# Side-chain recognition between a minibinder and a TPRKB-like protein

The starting design is a 63-residue helical minibinder that rests its first and third helices against the target, EKC/KEOPS complex subunit TPRKB-like isoform X1 from Malacalcyonacea, or possibly one domain of it. All structures and binding effects here are computed, and none is measured.

Target sequence: MDVNHSLELYPDYSISVALFDSVSNKLQLKEMLIQGKLDAALVNATMVPDVFPVLLAANKAVHLSENGKTKTRSIYSELVFNLSPSNNISESLKTFGLNDKDACLLVVVINKVGESNKTSCIHSLVEGEKIPLERLSSLADEKRIKTVYKIPEIELTCGSLTDAVVLRMATKDAG

Starting binder sequence: MTYLEVFEMLAEFLKFVFGPSTDEVFEEALKQVKKEDSEDGIRKIAASFIRSQRRHFLRRSSS

In silico complex, binder last:
């Protein structure tokens, strides 16, 4: 089902992650994002092998936002950027964000204690089927993930695809 | 970049999530990395560390 996660270092925040398939209103959702009327991150589910990377990206986005160090316009674009191994913002948002090709998406909502919980309202805007997060591994495009994150096959002999993704997220600012 | 430097960056990245509660687990993993001569062995330690943190993290999440 959905994951609801309280942030240990930022206890005033919680993160909700839900997976939708057969989404038919992506153009409407994109327009709402552009207009600033959709307070959520819409992530390309085929680029995500497991929920853990998404939760890490969200935690980093909250941290950066709380410290005034975001590189993108919003906490949600920051979340999507944080998933990417690239420091090119436009490329990252194109690869990991809402796109025209895929009917499945992850909806990530960040709620703050003392404010109304937005999750149900936002989920009601998605015209699609909410499916268990366990389905994420079967929807992931493992070949594209390996290409985009530049994961050599030998690394997968000693760790999972998820492990390799997390490592690339952690080291993208190396240098 | 050395695998020690990679491991240190991984720990720094995970601090956004766990704060100091991961310090002891990280220090034990670091001791093992410093003793390891092989690239393959270090990869296994890194993967094991990530899986441990994932398990710990998801135990506190609700569905």
């Amino acid at each position: 089902m959905d994951v609801n996660h309280s942030l240990e270092l930022y206890p005033d925040y919680s993160i909700s992650v839900a997976l939708f398939d057969s989404v038919s209103n992506k153009l409407q959702l994109k327009e709402m994002l552009i207009q600033g009327k959709l307070d959520a991150a819409l992530v390309n589910a085929t680029m995500v092998p497991d929920v853990f990377p998404v939760l890490l990206a969200a935690n980093k986005a909250v941290h950066l936002s709380e410290n005034g160090k975001t590189k993108t316009r919003s906490i949600y674009s920051e979340l999507v950027f944080n998933l990417s191994p690239s420091n090119n913002i436009s490329e990252s948002l194109k690869t990991f964000g809402l796109n025209d090709k895929d009917a499945c998406l992850l909806v990530v909502v960040i709620n703050k204690v003392g404010e109304s919980n937005k999750t149900s309202c936002i989920h009601s805007l998605v015209e699609g089927e909410k499916i268990p997060l366990e389905r994420l591994s079967s929807l992931a495009d493992e070949k594209r993930i390996k290409t985009v994150y530049k994961i050599p096959e030998i690394e997968l002999t000693c760790g999972s695809l998820t492990d390799a993704v997390v490592l690339r997220m952690a080291t993208k600012d190396a240098g | 970049m050395t695998y020690l430097e990679v491991f240190e960056m991984l720990a720094e990245f995970l601090k956004f999530v766990f704060g100091p509660s991961t310090d002891e687990v990280f220090e034990e993993a670091l001791k093992q990395v410093k003793k390891e001569d092989s690239e393959d062995g270090i990869r296994k330690i890194a993967a094991s560390f990530i899986r441990s943190q994932r398990r710990h993290f998801l135990r506190r999440s609700s569905s």

The binder's first helix lies across target Leu56, Lys60, Leu167 and Ala170. Its third runs from target Cys158 past Phe52 to His5, forming salt bridges with Asp163, Asp50 and Glu8, and its tail meets the target's N-terminal strand. Below, replaced residues always belong to the binder, and the partners they touch to the target.

## Tryptophan in place of Arg43, glutamate in place of Ser62

Arg43, in the third helix, touches Cys158, while Ser62, in the tail, makes a backbone hydrogen bond with Asn4. Introducing both replacements leaves predicted affinity about unchanged. Trp43 lies against Glu155 and Leu167, but Glu62 finds no lasting partner, so a gain and a loss may cancel. The starting design stays.

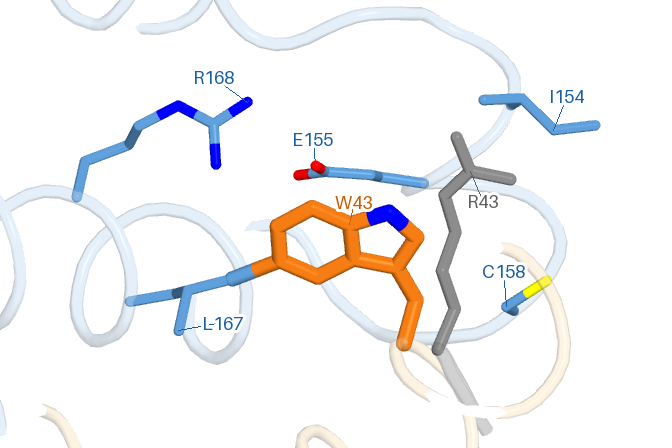
Tryptophan in place of Arg43 near target Glu155, Cys158 and Leu167, with the old side chain gray, the new one orange and target residues blue. In every panel, a dashed line is a polar contact in that particular model; the description keeps to bonds found in a majority of the models.

## Glutamine in place of Arg54

Arg54, in the third helix, forms a salt bridge with Asp50 and leans on Phe52. This variant shows a predicted loss in affinity and is dropped. Gln54 keeps both partners, but offers Asp50 only a neutral hydrogen bond, which suggests that the charge matters.

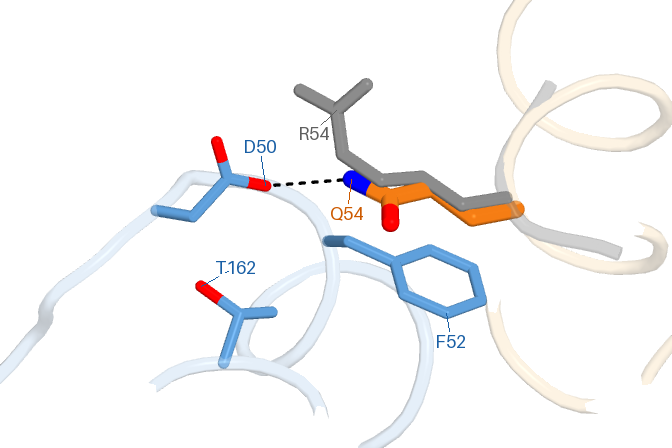
Glutamine in place of Arg54, with target Asp50 and Phe52.

## Glutamine in place of Phe13, methionine in place of Lys44

Phe13, in the first helix, sits among Leu56, Lys60, Met169 and Ala170; Lys44, in the third, touches Cys158. Upon these replacements, the complex is predicted to form far less readily, and neither is kept. The binder cannot be placed reliably. Putting a polar amide in a largely nonpolar site is a plausible cause, though Met44 may contribute.

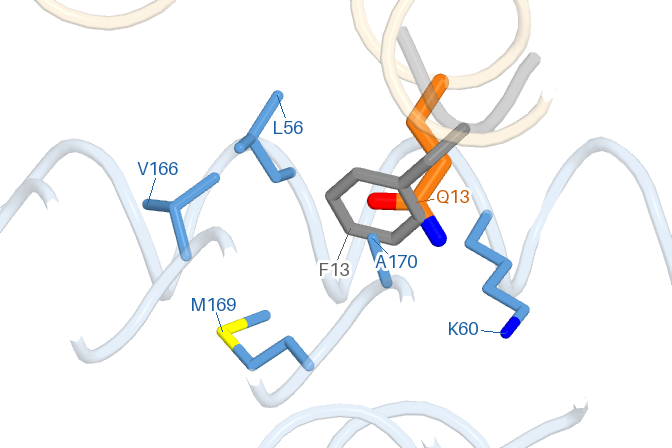
Glutamine in place of Phe13, among target Leu56, Lys60, Met169 and Ala170.

## Histidine in place of Arg51, lysine in place of Arg54

These third-helix arginines form salt bridges with Asp163 and Asp50, respectively. The computed verdict is a probable loss in affinity, so both arginines stay. Lys54 preserves the bridge and the Phe52 contact, whereas the shorter, mostly neutral His51 hardly reaches Asp163. That missing bridge may explain the loss, but the two effects are not separated.

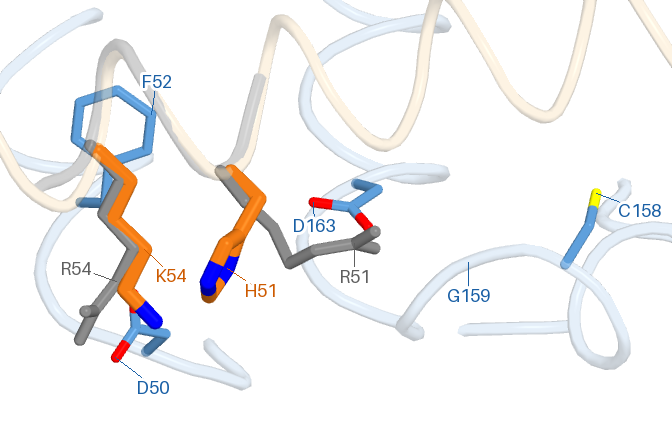
Histidine in place of Arg51 and lysine in place of Arg54, with target Asp163, Asp50 and Phe52.

## Methionine in place of Phe16, alanine in place of Val17

Late in the first helix, Phe16 touches Lys60 and His63, and Val17 touches Leu56 and Asn59. Introducing this pair increases predicted affinity, making it the best design so far. Met16 retains both partners, while Ala17 keeps only Asn59. The contacts do not explain the gain; perhaps less bulk lets the helix settle more comfortably.

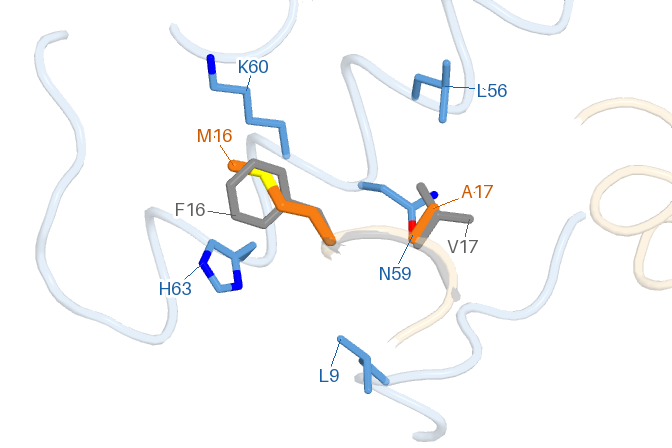
Methionine in place of Phe16 and alanine in place of Val17, with target Leu56, Asn59, Lys60 and His63.

## Lysine in place of Phe18

Phe18, also in the first helix, only grazes Glu8 and Leu9. Against the best design so far, the variant loses predicted affinity and is set aside. This happens although Lys18 forms a salt bridge with Glu8. An exposed ion pair may not repay the loss of a ring that could support the binder's own fold.

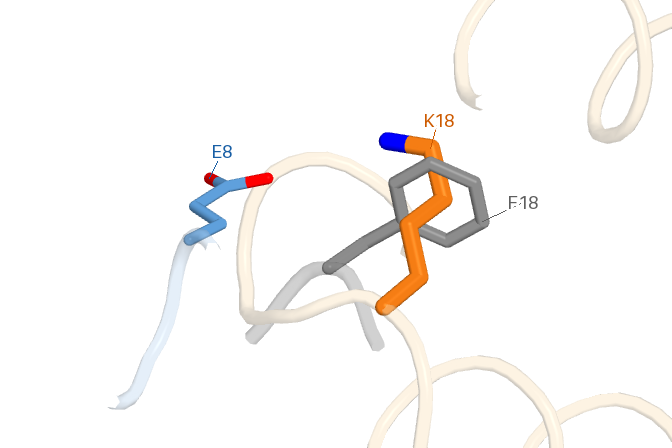
Lysine in place of Phe18, beside target Glu8.

## Asparagine in place of Ile50, leucine in place of Arg54

Ile50, in the third helix, rests against Asp163 and Val166, a turn from the bridge between Arg54 and Asp50. With both replaced, the modelled complex forms far less readily, and the variant is discarded. No dependable binding arrangement emerges. Nonpolar cover for Val166 and a charged partner for Asp50 disappear together, and either could be responsible.

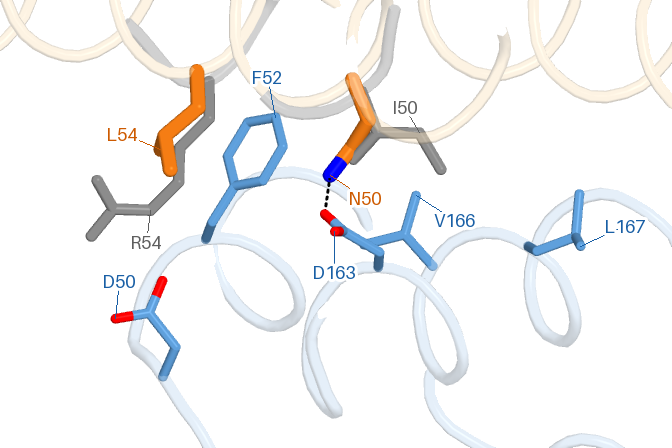
Asparagine in place of Ile50 and leucine in place of Arg54, with target Asp50, Phe52, Asp163 and Val166.

## Glutamate in place of Phe57, tyrosine in place of Leu58

Late in the third helix, Phe57 contacts His5, Phe52 and Leu55, while Leu58 brushes Val51 and Leu55. The prediction points to a large loss in affinity, and neither replacement is retained. Glu57 holds only His5, and Tyr58 has no stable contact. A carboxylate probably suits this hydrophobic patch poorly, although the tyrosine may share the blame.

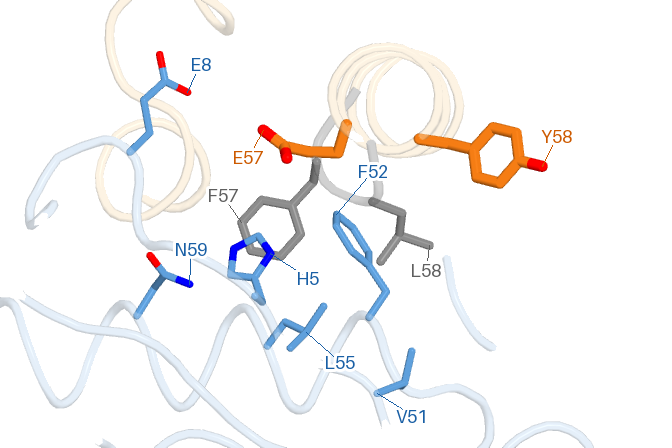
Glutamate in place of Phe57 and tyrosine in place of Leu58, with target His5, Val51, Phe52 and Leu55.

## Lysine in place of Arg60

Arg60, at the end of the third helix, lies against Glu8. Introducing lysine leaves predicted affinity essentially unchanged, so arginine stays. Lys60 of the binder forms a salt bridge with Glu8, suggesting that either cation serves in this setting.

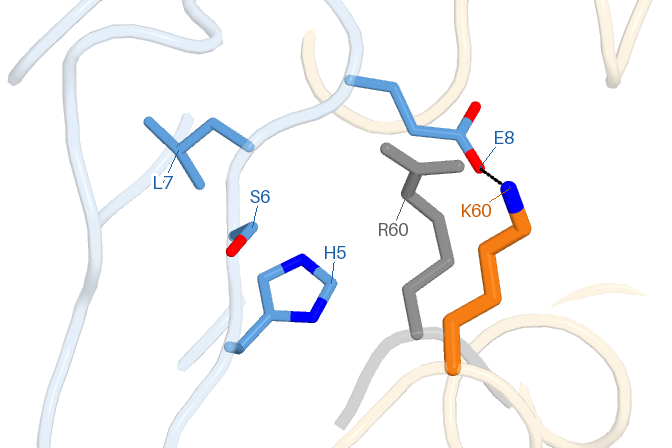
Lysine in place of Arg60, with target Ser6 and Glu8.

## Phenylalanine in place of Leu14

Leu14, in the first helix, touches only Leu56. This variant gains predicted affinity and becomes the best design so far. Phe14 reaches Phe52, Leu56 and Val166, so the larger ring probably fills a hydrophobic hollow that leucine leaves partly empty. Contacts shift elsewhere too: binder Asp40 meets target Cys158, and binder Arg60 gains a backbone hydrogen bond with target Ser6.

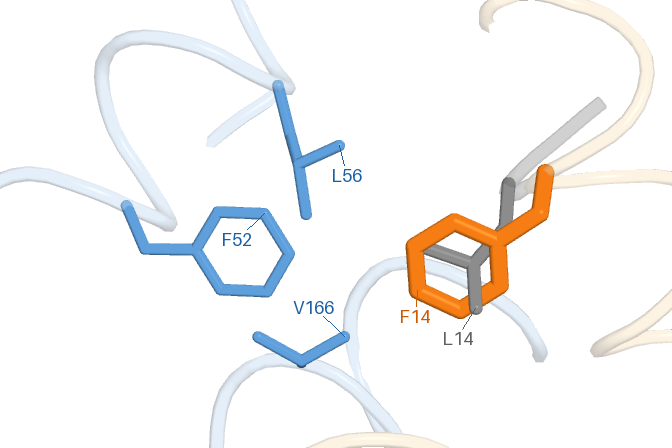
Phenylalanine in place of Leu14, among target Phe52, Leu56 and Val166.

## Lysine in place of Arg60, with Phe14 present

Arg60 now touches Glu8 and hydrogen-bonds to both the backbone and side chain of Ser6. Upon replacement, the complex is predicted to form far less readily, so arginine again stays. The lysine makes no persistent contact. Its earlier tolerance suggests a dependence on context: arginine now supports a hydrogen-bond network that lysine apparently cannot sustain.

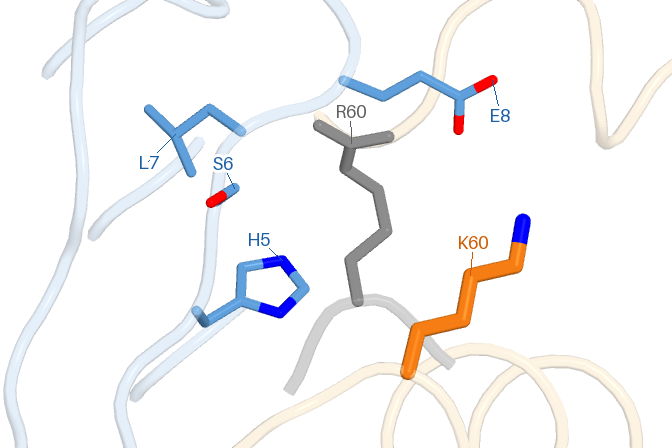
Lysine in place of Arg60 in the Phe14 design, with target Ser6 and Glu8.

## Alanine in place of Gly19, glutamine in place of Ala47

Gly19, in the loop after the first helix, skims Leu9; Ala47, in the third helix, meets Asp163. The computed reading is a likely loss in affinity, and the pair is dropped. Ala19 makes a backbone hydrogen bond with Glu8, and Gln47 bonds to the Glu155 backbone while touching Cys158, Gly159 and Asp163. However, binder Asp40 and Arg43 leave target Cys158. Glutamine may crowd the helix, or alanine may strain the loop.

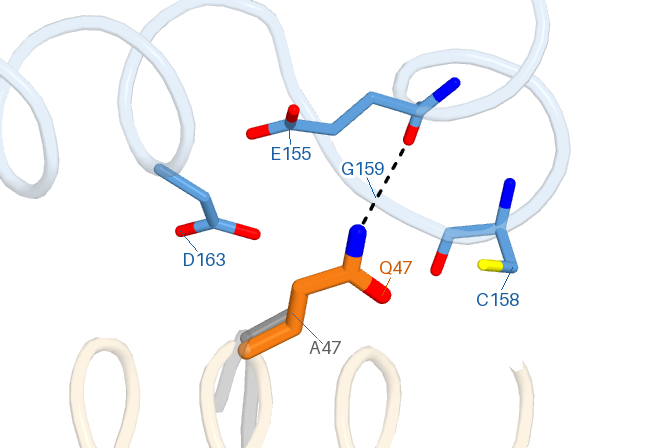
Glutamine in place of Ala47, with target Glu155, Cys158, Gly159 and Asp163.

## Glutamate in place of Asp40

Asp40, early in the third helix, touches Cys158. Introducing glutamate has little effect on predicted affinity, and it is not adopted. Glu40 scarcely reaches Cys158, so this peripheral contact seems to contribute little.

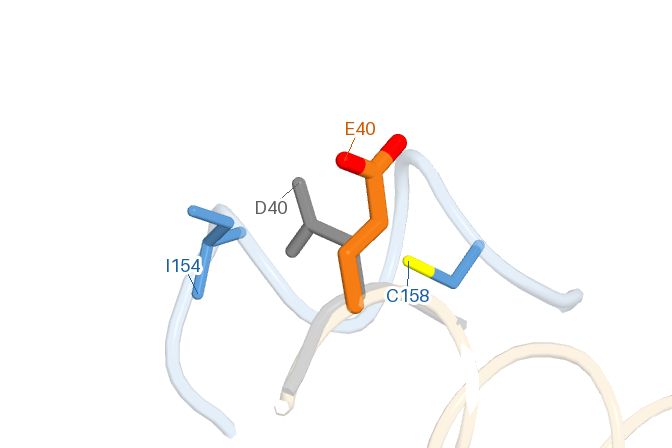
Glutamate in place of Asp40, near target Ile154 and Cys158.

## Alanine in place of Met9, lysine in place of Ser21

Met9, in the first helix, contacts Thr171, Asp173 and Ala174; Ser21, in the second, has no regular partner. The variant shows a predicted gain in affinity and becomes the best design so far. Ala9 keeps only Thr171, while Lys21 forms a salt bridge with Glu8. Unlike lysine at binder position 18, it adds charge without sacrificing a ring. That may explain the gain, though the alanine could also help.

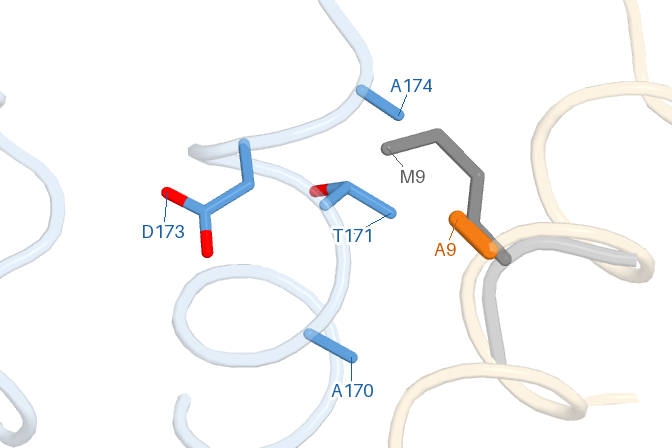
Alanine in place of Met9, with target Thr171, Asp173 and Ala174.

## Tyrosine in place of Met1, phenylalanine in place of Leu58

The N-terminal Met1 touches Thr171 and Ala174, while Leu58 lightly contacts Phe52 and Leu55. Upon these replacements, the modelled complex forms less readily, and neither is carried forward. Phe58 engages both its partners more fully, but Tyr1 comes away, and binder Arg60 loses its bonds to the target's Ser6 backbone. These losses plausibly outweigh the added packing.

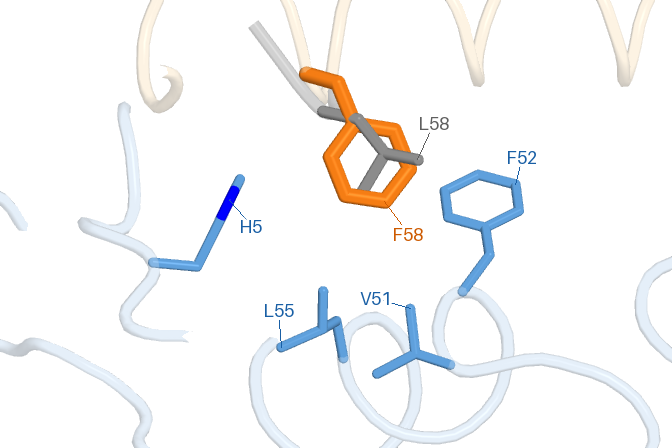
Phenylalanine in place of Leu58, with target Phe52 and Leu55.

## Valine in place of Arg54, histidine in place of Ser63

Arg54 still pairs with Asp50 and touches Phe52, while the terminal Ser63 brushes the target's first three residues. The prediction indicates a large loss in affinity, and the variant is rejected. Val54 keeps Phe52 but loses the salt bridge, and His63 of the binder stays marginal. Binder Phe14 also leaves target Phe52. The lost charge is the likelier cause, consistent with the glutamine result.

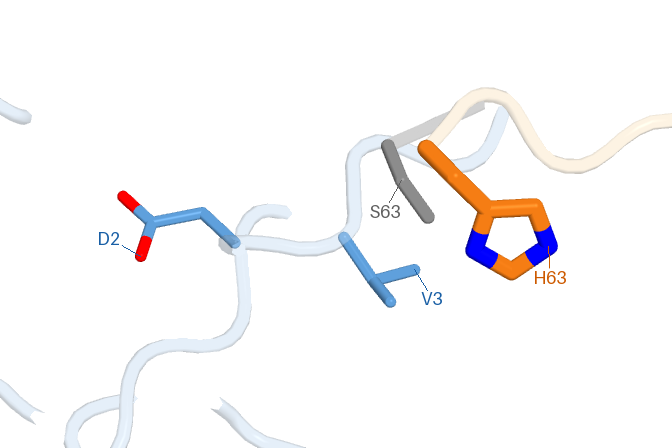
Histidine in place of Ser63, near target Asp2 and Val3.

## What the target asks of a binder

The best design overall carries Ala9, Phe14, Met16, Ala17 and Lys21, and is predicted to bind far better than the start, with a confidently modelled interface.

Final binder sequence: MTYLEVFEALAEFFKMAFGPKTDEVFEEALKQVKKEDSEDGIRKIAASFIRSQRRHFLRRSSS

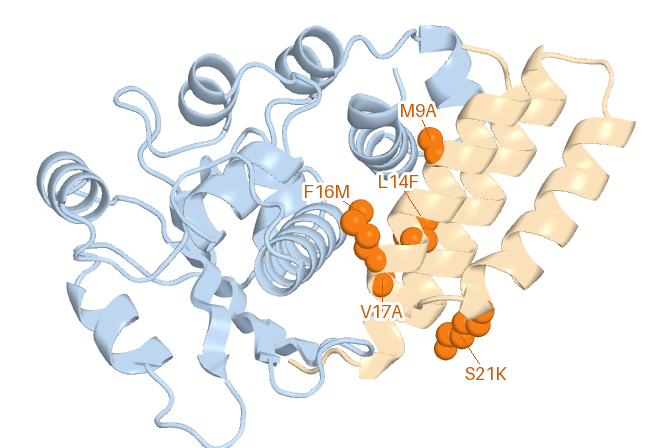
The final complex, with the target pale blue, the binder pale orange and side chains that differ from the start as orange spheres.

The predictions favor a hydrophobic center flanked by positive charges. Phenylalanine at binder position 14 spans target Phe52, Leu56 and Val166. Binder Phe13, Ile50 and Phe57 cover the surrounding nonpolar surface and appear best left hydrophobic, although each is tested only alongside another replacement.

Around them, the predictions favor binder Arg54 for target Asp50, Arg51 for target Asp163 and, once Phe14 is present, Arg60 for target Ser6. Lysine at binder position 21, facing target Glu8, is favored together with Ala9, as is Met16 together with Ala17. Binder positions 40 and 43 appear more permissive.

The changes to avoid, by these predictions, are polar side chains in the hydrophobic center, neutral ones opposite the two aspartates, and new contacts bought at the expense of binder Phe18 or the hydrogen bonds to target Ser6.